# A nanobody against a glutathione gamma-glutamylcysteinyltransferase

The target is glutathione gamma-glutamylcysteinyltransferase from Aplanochytrium stocchinoi, or possibly one domain of it. Its site comprises a strand, a neighbouring helix and nearby loops. The binder is a 124-residue nanobody, numbered sequentially rather than by an antibody scheme. All structures and binding effects here are computed, and none is measured.

Target: MCINLIGYCGPASAVMTLNNVVPRSEALVDPIYSPYPYYTQDAWIQDMCVKQVLGIGSKPWRGMSLEQEAAALSCTKDIRVSTVFADDSHDNKALINLMKMQLQQGSYIIANILRTDIDEKGYGHFSPIAAFHEKEQRETLFLFMDVARYKYGPVWVPADELVNAMRAKDPFSGRPRGFLIVSKQKVNQTWSQADF

Starting binder: QVQLVESGGGLVQAGGSLTLSCVASGRTFSLLAMGWFRQAPGKEREFVAAISLVRGSTNYADSVKGRFTISRDDAKNTVYLQMNSLKPEETAVYYCAASNSNVIDSDTSYVNYWGQGTQVTVSS

Backbone model:
């Protein structure tokens, strides 16, 4: 659980996402799992770019902000990482629709939320969102992949509840929480003549 | 929110050079991907150059590679576009762009913030 392993929700969510986004032939190889190219938390946090972005080894590990998660993910080649803050400029309907559209297009979402229902001290949480489901009366549910509670399966969460949990200020950054949209950048080359 | 203000536009002879600047305010500059687009009269806005969150990552439109250089100075919250060997067809309004995405490319839907633009005119 993130409460018991403060700051490990970010790396767990990142690794789960990268293992779905990045082709096996391009994946980071952990020596323990050689020759199988998987992202593991241990291998990911040892990457020099990730260590530099997160300040690993320069101070005690206390977790990461939404922006730090985005920057650390950006150390991975050929992926797009977009940060969406759940601030006052975005209503719940707009954020929910964006998440739905992105999931339908095959993008991955990492939610950054305050989990007071399981986080007694109000610390934040990162978890992938695997799917959505429409209920009667247009109620949307998101499938929450709770990386902090490994013995619990995925949980369907009402979309408004999930988005409301993103709006709390993150004590690590001083900014609102939100979500990341992660996808494979399909065009790896320079701009072609057809792009203009 | 983020405000972007371009400067450095003007009139220059073909083959000449010009440096554009864009100052960002209202948010931490080092957390934004920055880029430049341009729009000639009667044409669509087109990608010119971008510099990502990850240091040293730059991307250029093919038409400007080797002639244009994008750079950033996080201490001044400023992105620069050095334009060398300018051609008359590069006459356009140049727009600074910023994104909450780690990269900016030709897909403008990822651009979150636009400047008001600065006119560059390349005379023959």

At the outset, binder residues 100–102 in CDR3 hydrogen-bond along the target strand from I79 to T83, and D105 forms a salt bridge with target R80. CDR1 and CDR2 touch the helix at target E67 and S74. Each design is built on, and compared with, the best so far, called the reference.

## CDR3 and the face of the strand

The first design combines R55→S in CDR2 with Y110→Q in CDR3 and is predicted to bind far more weakly. Y110 lies against target R80 in the reference, whereas R55 has no steady partner. Losing the ring may matter, but the variant has no reliable pose to show which substitution is responsible.

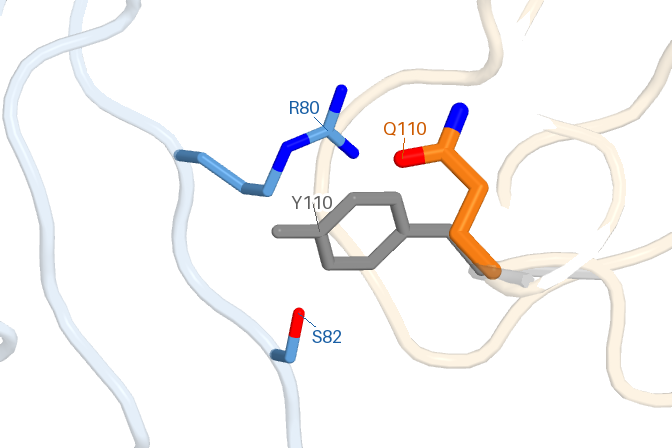
Y110→Q on the reference pose near target R80 and S82, with the old side chain gray, the new one orange and target residues blue. Throughout, dashed lines are the polar contacts of just the one model drawn; the discussion ignores those that don't recur across predictions.

For A33→S in CDR1 with N112→K in CDR3, the computed verdict is beneficial. Neither original residue has a steady target contact, and S33 gains none. The longer lysine reaches target Q193 and hydrogen-bonds to the backbone of F196. The pose also shifts, so the credit cannot be assigned. Both substitutions enter the reference.

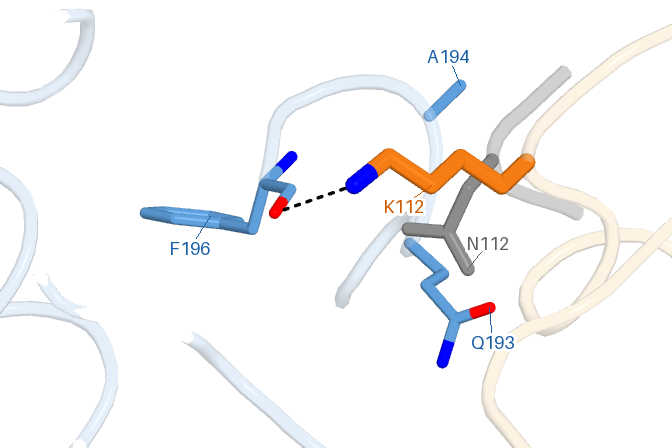
N112→K beside target Q193, A194 and F196.

Y110→F on its own helps predicted binding and is carried forward. The tyrosine rests on target R80, Q189 and W191, with a hydrogen bond to Q189. Phenylalanine settles instead on target S82 and I181, and the shifted pose brings binder V54 against target V53 and C75. Removing the hydroxyl plausibly lets the ring take a less polar seat.

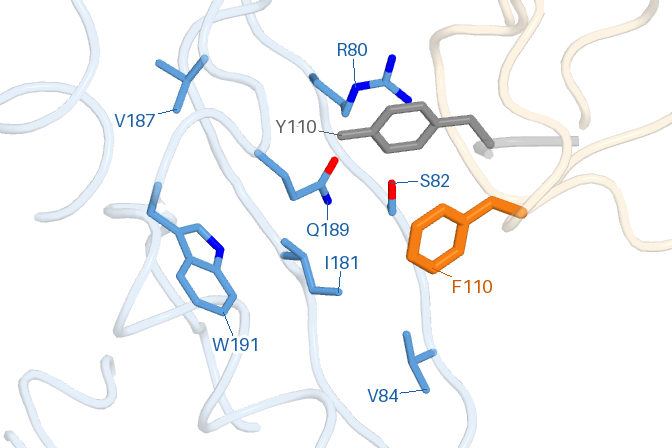
Y110→F among target R80, S82, I181, Q189 and W191.

## The loops around the strand edge

With R27→A in CDR1 and R55→F in CDR2, the binder's modelled hold is much weaker. R27 gives up a salt bridge to target E67, and alanine only grazes target R80. R55 lies on target S74, C75 and K77 and hydrogen-bonds to the C75 backbone. Phenylalanine cannot make that bond and, in a different pose, occupies the largely hydrophobic patch of target V84, H90, A94, L95 and L98. Either change could contribute to the loss.

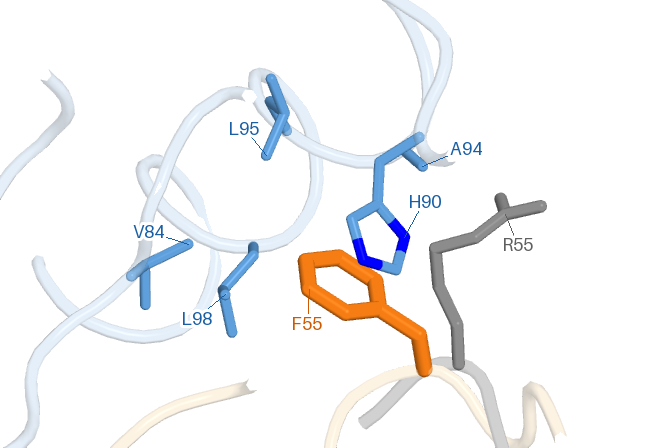
R55→F near target V84, H90, A94, L95 and L98, with the reference laid onto the new pose.

For S101→L in CDR3, predicted binding strength shrinks sharply. The serine hydrogen-bonds to target S82 and the backbone of V81, while the leucine variant finds no dependable pose. A bulky side chain without a hydroxyl probably cannot fit this close, polar junction.

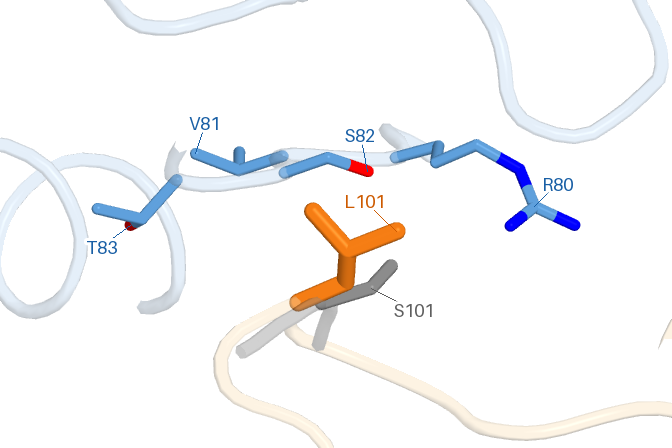
S101→L on the reference pose, beside target R80 through T83.

The N100→Q design is expected to bind about as strongly as the reference. The longer CDR3 side chain trades packing on target T83 for F85, but the backbone hydrogen bond to T83 survives, which may explain the tolerance.

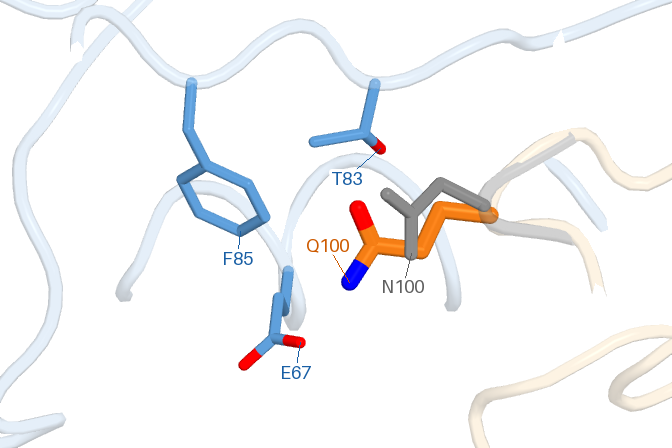
N100→Q near target T83 and F85.

L31→Q in CDR1 with F110→M in CDR3 is computed to be strongly detrimental. Position 31 exchanges packing on target E67 for a hydrogen bond to R175. Methionine still touches target S82 and I181, but the pose shifts and binder V54 and R55 lose contacts with the helices. A flexible chain may brace the binder less well than a ring, although the pair does not isolate this.

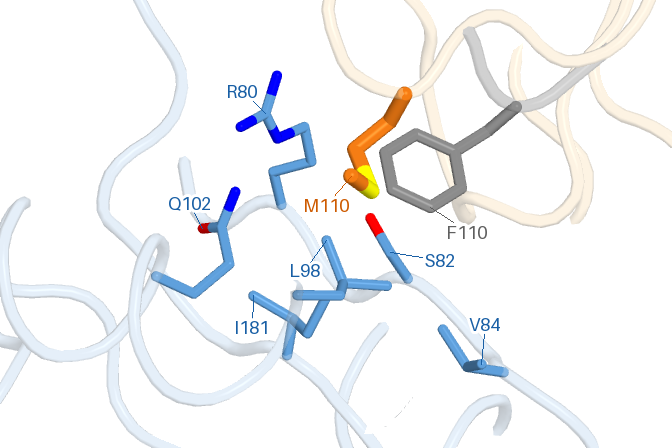
F110→M near target S82, V84 and I181.

R27→F with F110→Y greatly hurts predicted binding, and no convincing pose emerges. In the reference, R27 pairs with target E67 and F110 rests on target S82 and I181. Earlier designs dock with Y110, so suspicion falls partly on the loss of the arginine's charge.

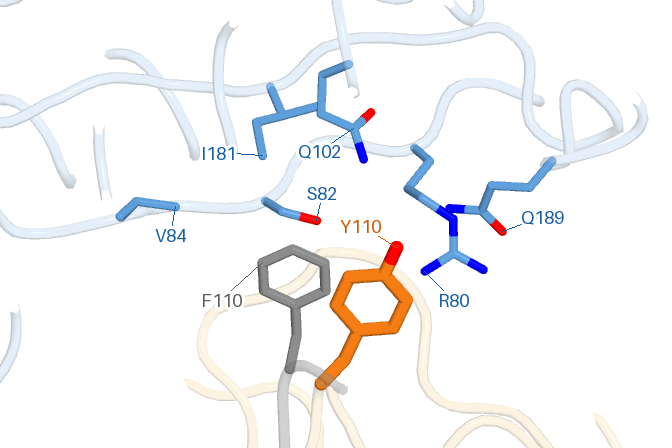
F110→Y on the reference pose, near target R80, S82 and I181.

With F29→S in CDR1 and N100→T in CDR3, the modelled hold is stronger. F29 has no steady contact, whereas serine hydrogen-bonds to target E67. Threonine keeps the backbone pairing with target T83 and adds further hydrogen bonds to it. Binder S30 gains target F85 and L32 gains target A70, while N102 loses its bond to target S74. Both small hydroxyl side chains find partners, so either may account for the gain, and both join the reference.

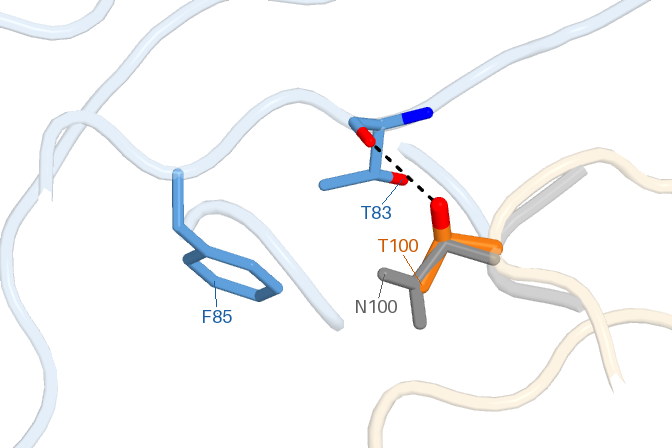
N100→T beside target T83 and F85.

## The rim of the interface

For S52→N in CDR2 with I104→M in CDR3, predicted strength is essentially unchanged. Neither position has a steady target contact before or after. Binder N102 recovers its hydrogen bond to target S74 without evident benefit.

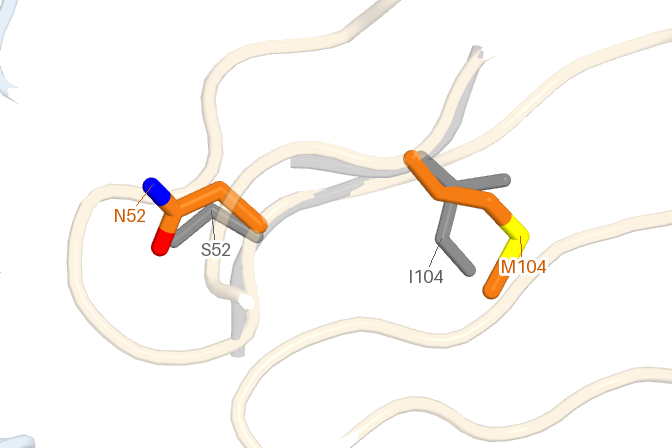
S52→N and I104→M, with no target residue close enough to draw.

The design with S52→N alone is also predicted to match the reference. Asparagine just brushes target S74, and the N102 bond again returns. Taken together, these designs suggest that positions 52 and 104 contribute little.

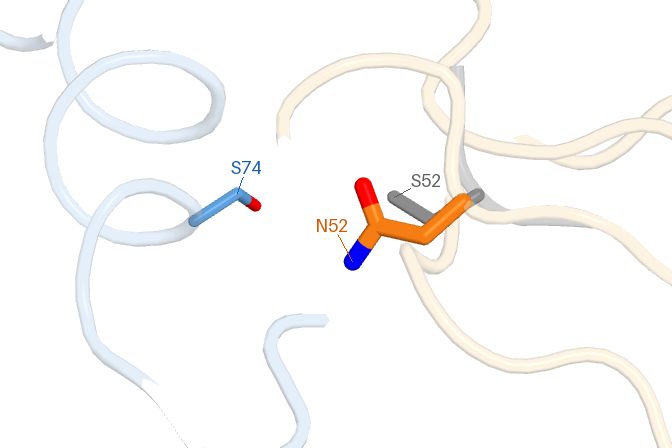
S52→N near target S74.

S109→L in CDR3 is computed to be inconsequential. Serine has no steady partner, and leucine only skims target L98, probably burying too little surface to matter.

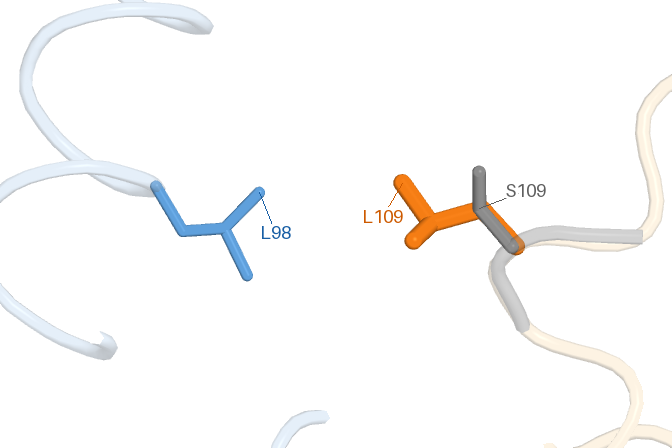
S109→L near target L98.

## The helix and the adjoining surface

S29→T with L32→I, both in CDR1, hurts predicted binding severely. Position 29 loses its hydrogen bond to target E67, and position 32 keeps target A70 but loses A71. Both substitutions add a branch next to the backbone, which may disturb a closely fitted loop.

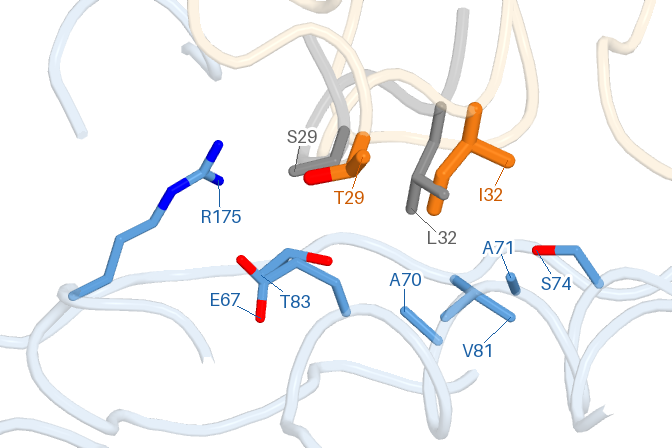
S29→T and L32→I near target E67, A70 and A71.

With L32→Y and F110→V, the expected hold is far weaker, and the pose is unresolved. In the reference, L32 covers target A70 and A71, and F110 spans target S82, V84 and I181. Tyrosine may crowd the first surface, and valine may underfill the second.

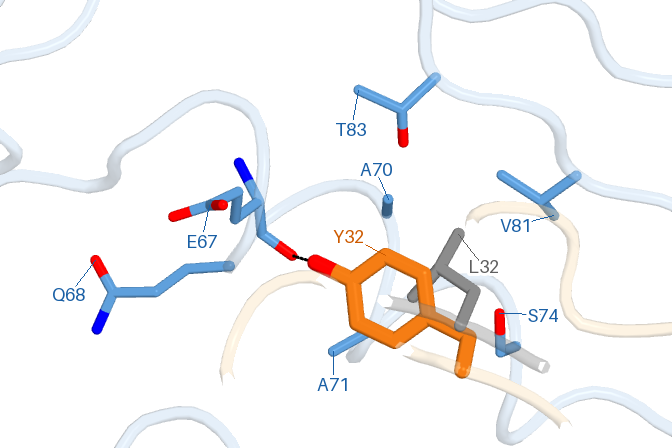
L32→Y near target E67, A70, A71 and S74.

For R55→M with F110→V, predicted strength shrinks. The binder adopts a different pose, in which methionine lies on target H90, A94, L95 and L98, away from the arginine's place at C75. Valine is far from the ring's former seat and barely meets target E67, F85 and R175. The new hydrophobic contacts apparently do not repay these losses.

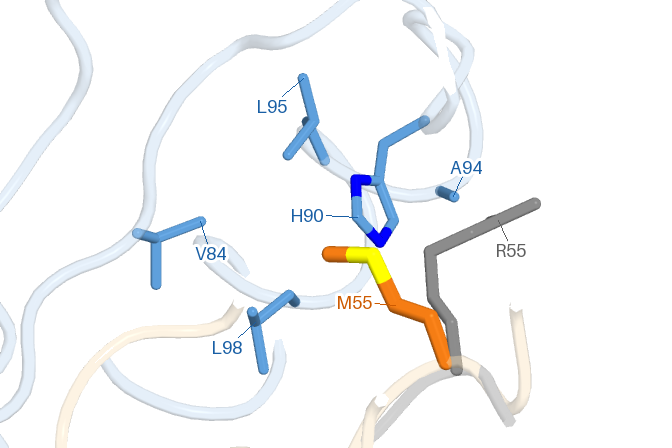
R55→M near target H90, A94, L95 and L98, with the reference laid onto the new pose.

The design with L32→F and V54→A is predicted to bind much more weakly. Phenylalanine keeps target A70 and A71 and adds E67, but binder R27, S29 and S30 lose interactions with target R175, E67 and F85, respectively. In CDR2, valine covers target A71, S74 and C75, whereas alanine scarcely reaches S74. Crowding at one position and lost packing at the other are both plausible causes.

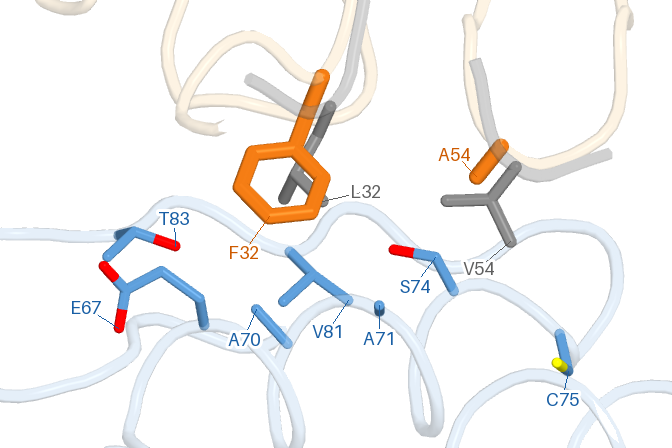
L32→F and V54→A near target E67, A70, A71, S74 and C75.

R55→F with D105→N is computed to be about neutral, so neither is kept. In a different pose, F55 again leaves the arginine's site at target C75 for the patch around V84 and L98. The uncharged N105 loses the salt bridge to target R80 and has no steady contact. The new packing may offset these losses, so the result does not show that the salt bridge is dispensable in the reference pose.

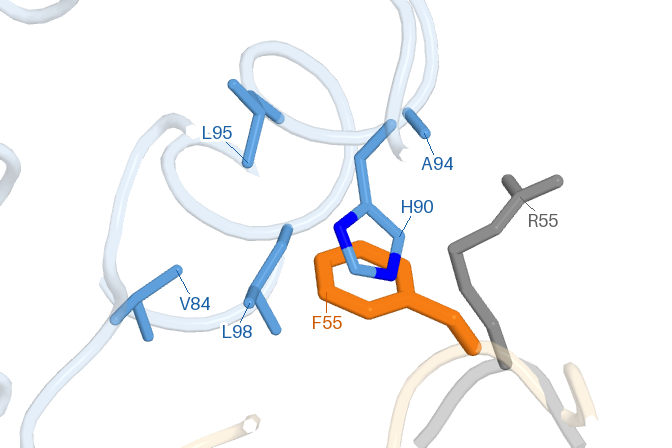
R55→F near target V84, H90, A94, L95 and L98, with the reference laid onto the new pose.

## The complete interface

The best design carries F29→S, A33→S, N100→T, Y110→F and N112→K. It is predicted to bind far better than the starting nanobody, with a confidently modelled interface, although S33 and K112 are not among its steady contacts.

Final binder: QVQLVESGGGLVQAGGSLTLSCVASGRTSSLLSMGWFRQAPGKEREFVAAISLVRGSTNYADSVKGRFTISRDDAKNTVYLQMNSLKPEETAVYYCAASTSNVIDSDTSFVKYWGQGTQVTVSS

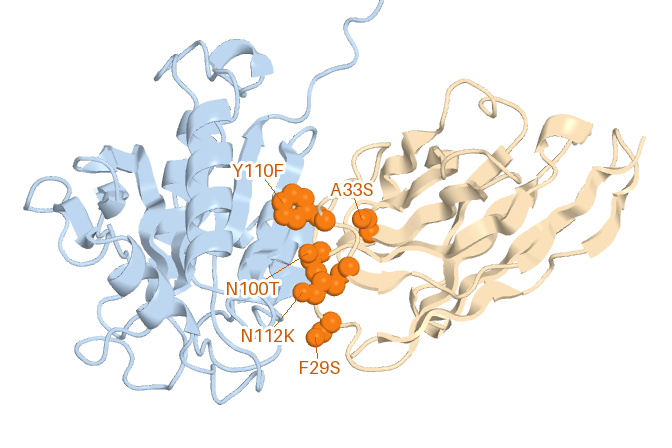
The final complex, with the target pale blue, the binder pale orange and the substituted side chains as orange spheres.

The predictions favor a CDR3 that hydrogen-bonds along the target strand through compact polar residues: T100, S101 and N102. Beside them, they favor an aromatic ring without a hydroxyl at 110, covering target S82, V84 and I181, while D105 pairs with target R80. Along the helix, the preferred design offers serine at 29 to target E67 and medium-sized aliphatic residues, L32 and V54, to the surface from A70 to C75. Binder R27 and R55 flank this region, bonding to the target backbone at R175 and C75.

The clearest substitution to avoid is leucine at 101. Paired substitutions also argue, less directly, against removing R27, reshaping L32, shrinking V54 or giving up the ring at 110. Hydrophobic residues at 55 accompany a different pose with no predicted gain, and the changes tried at 52, 104 and 109 offer little.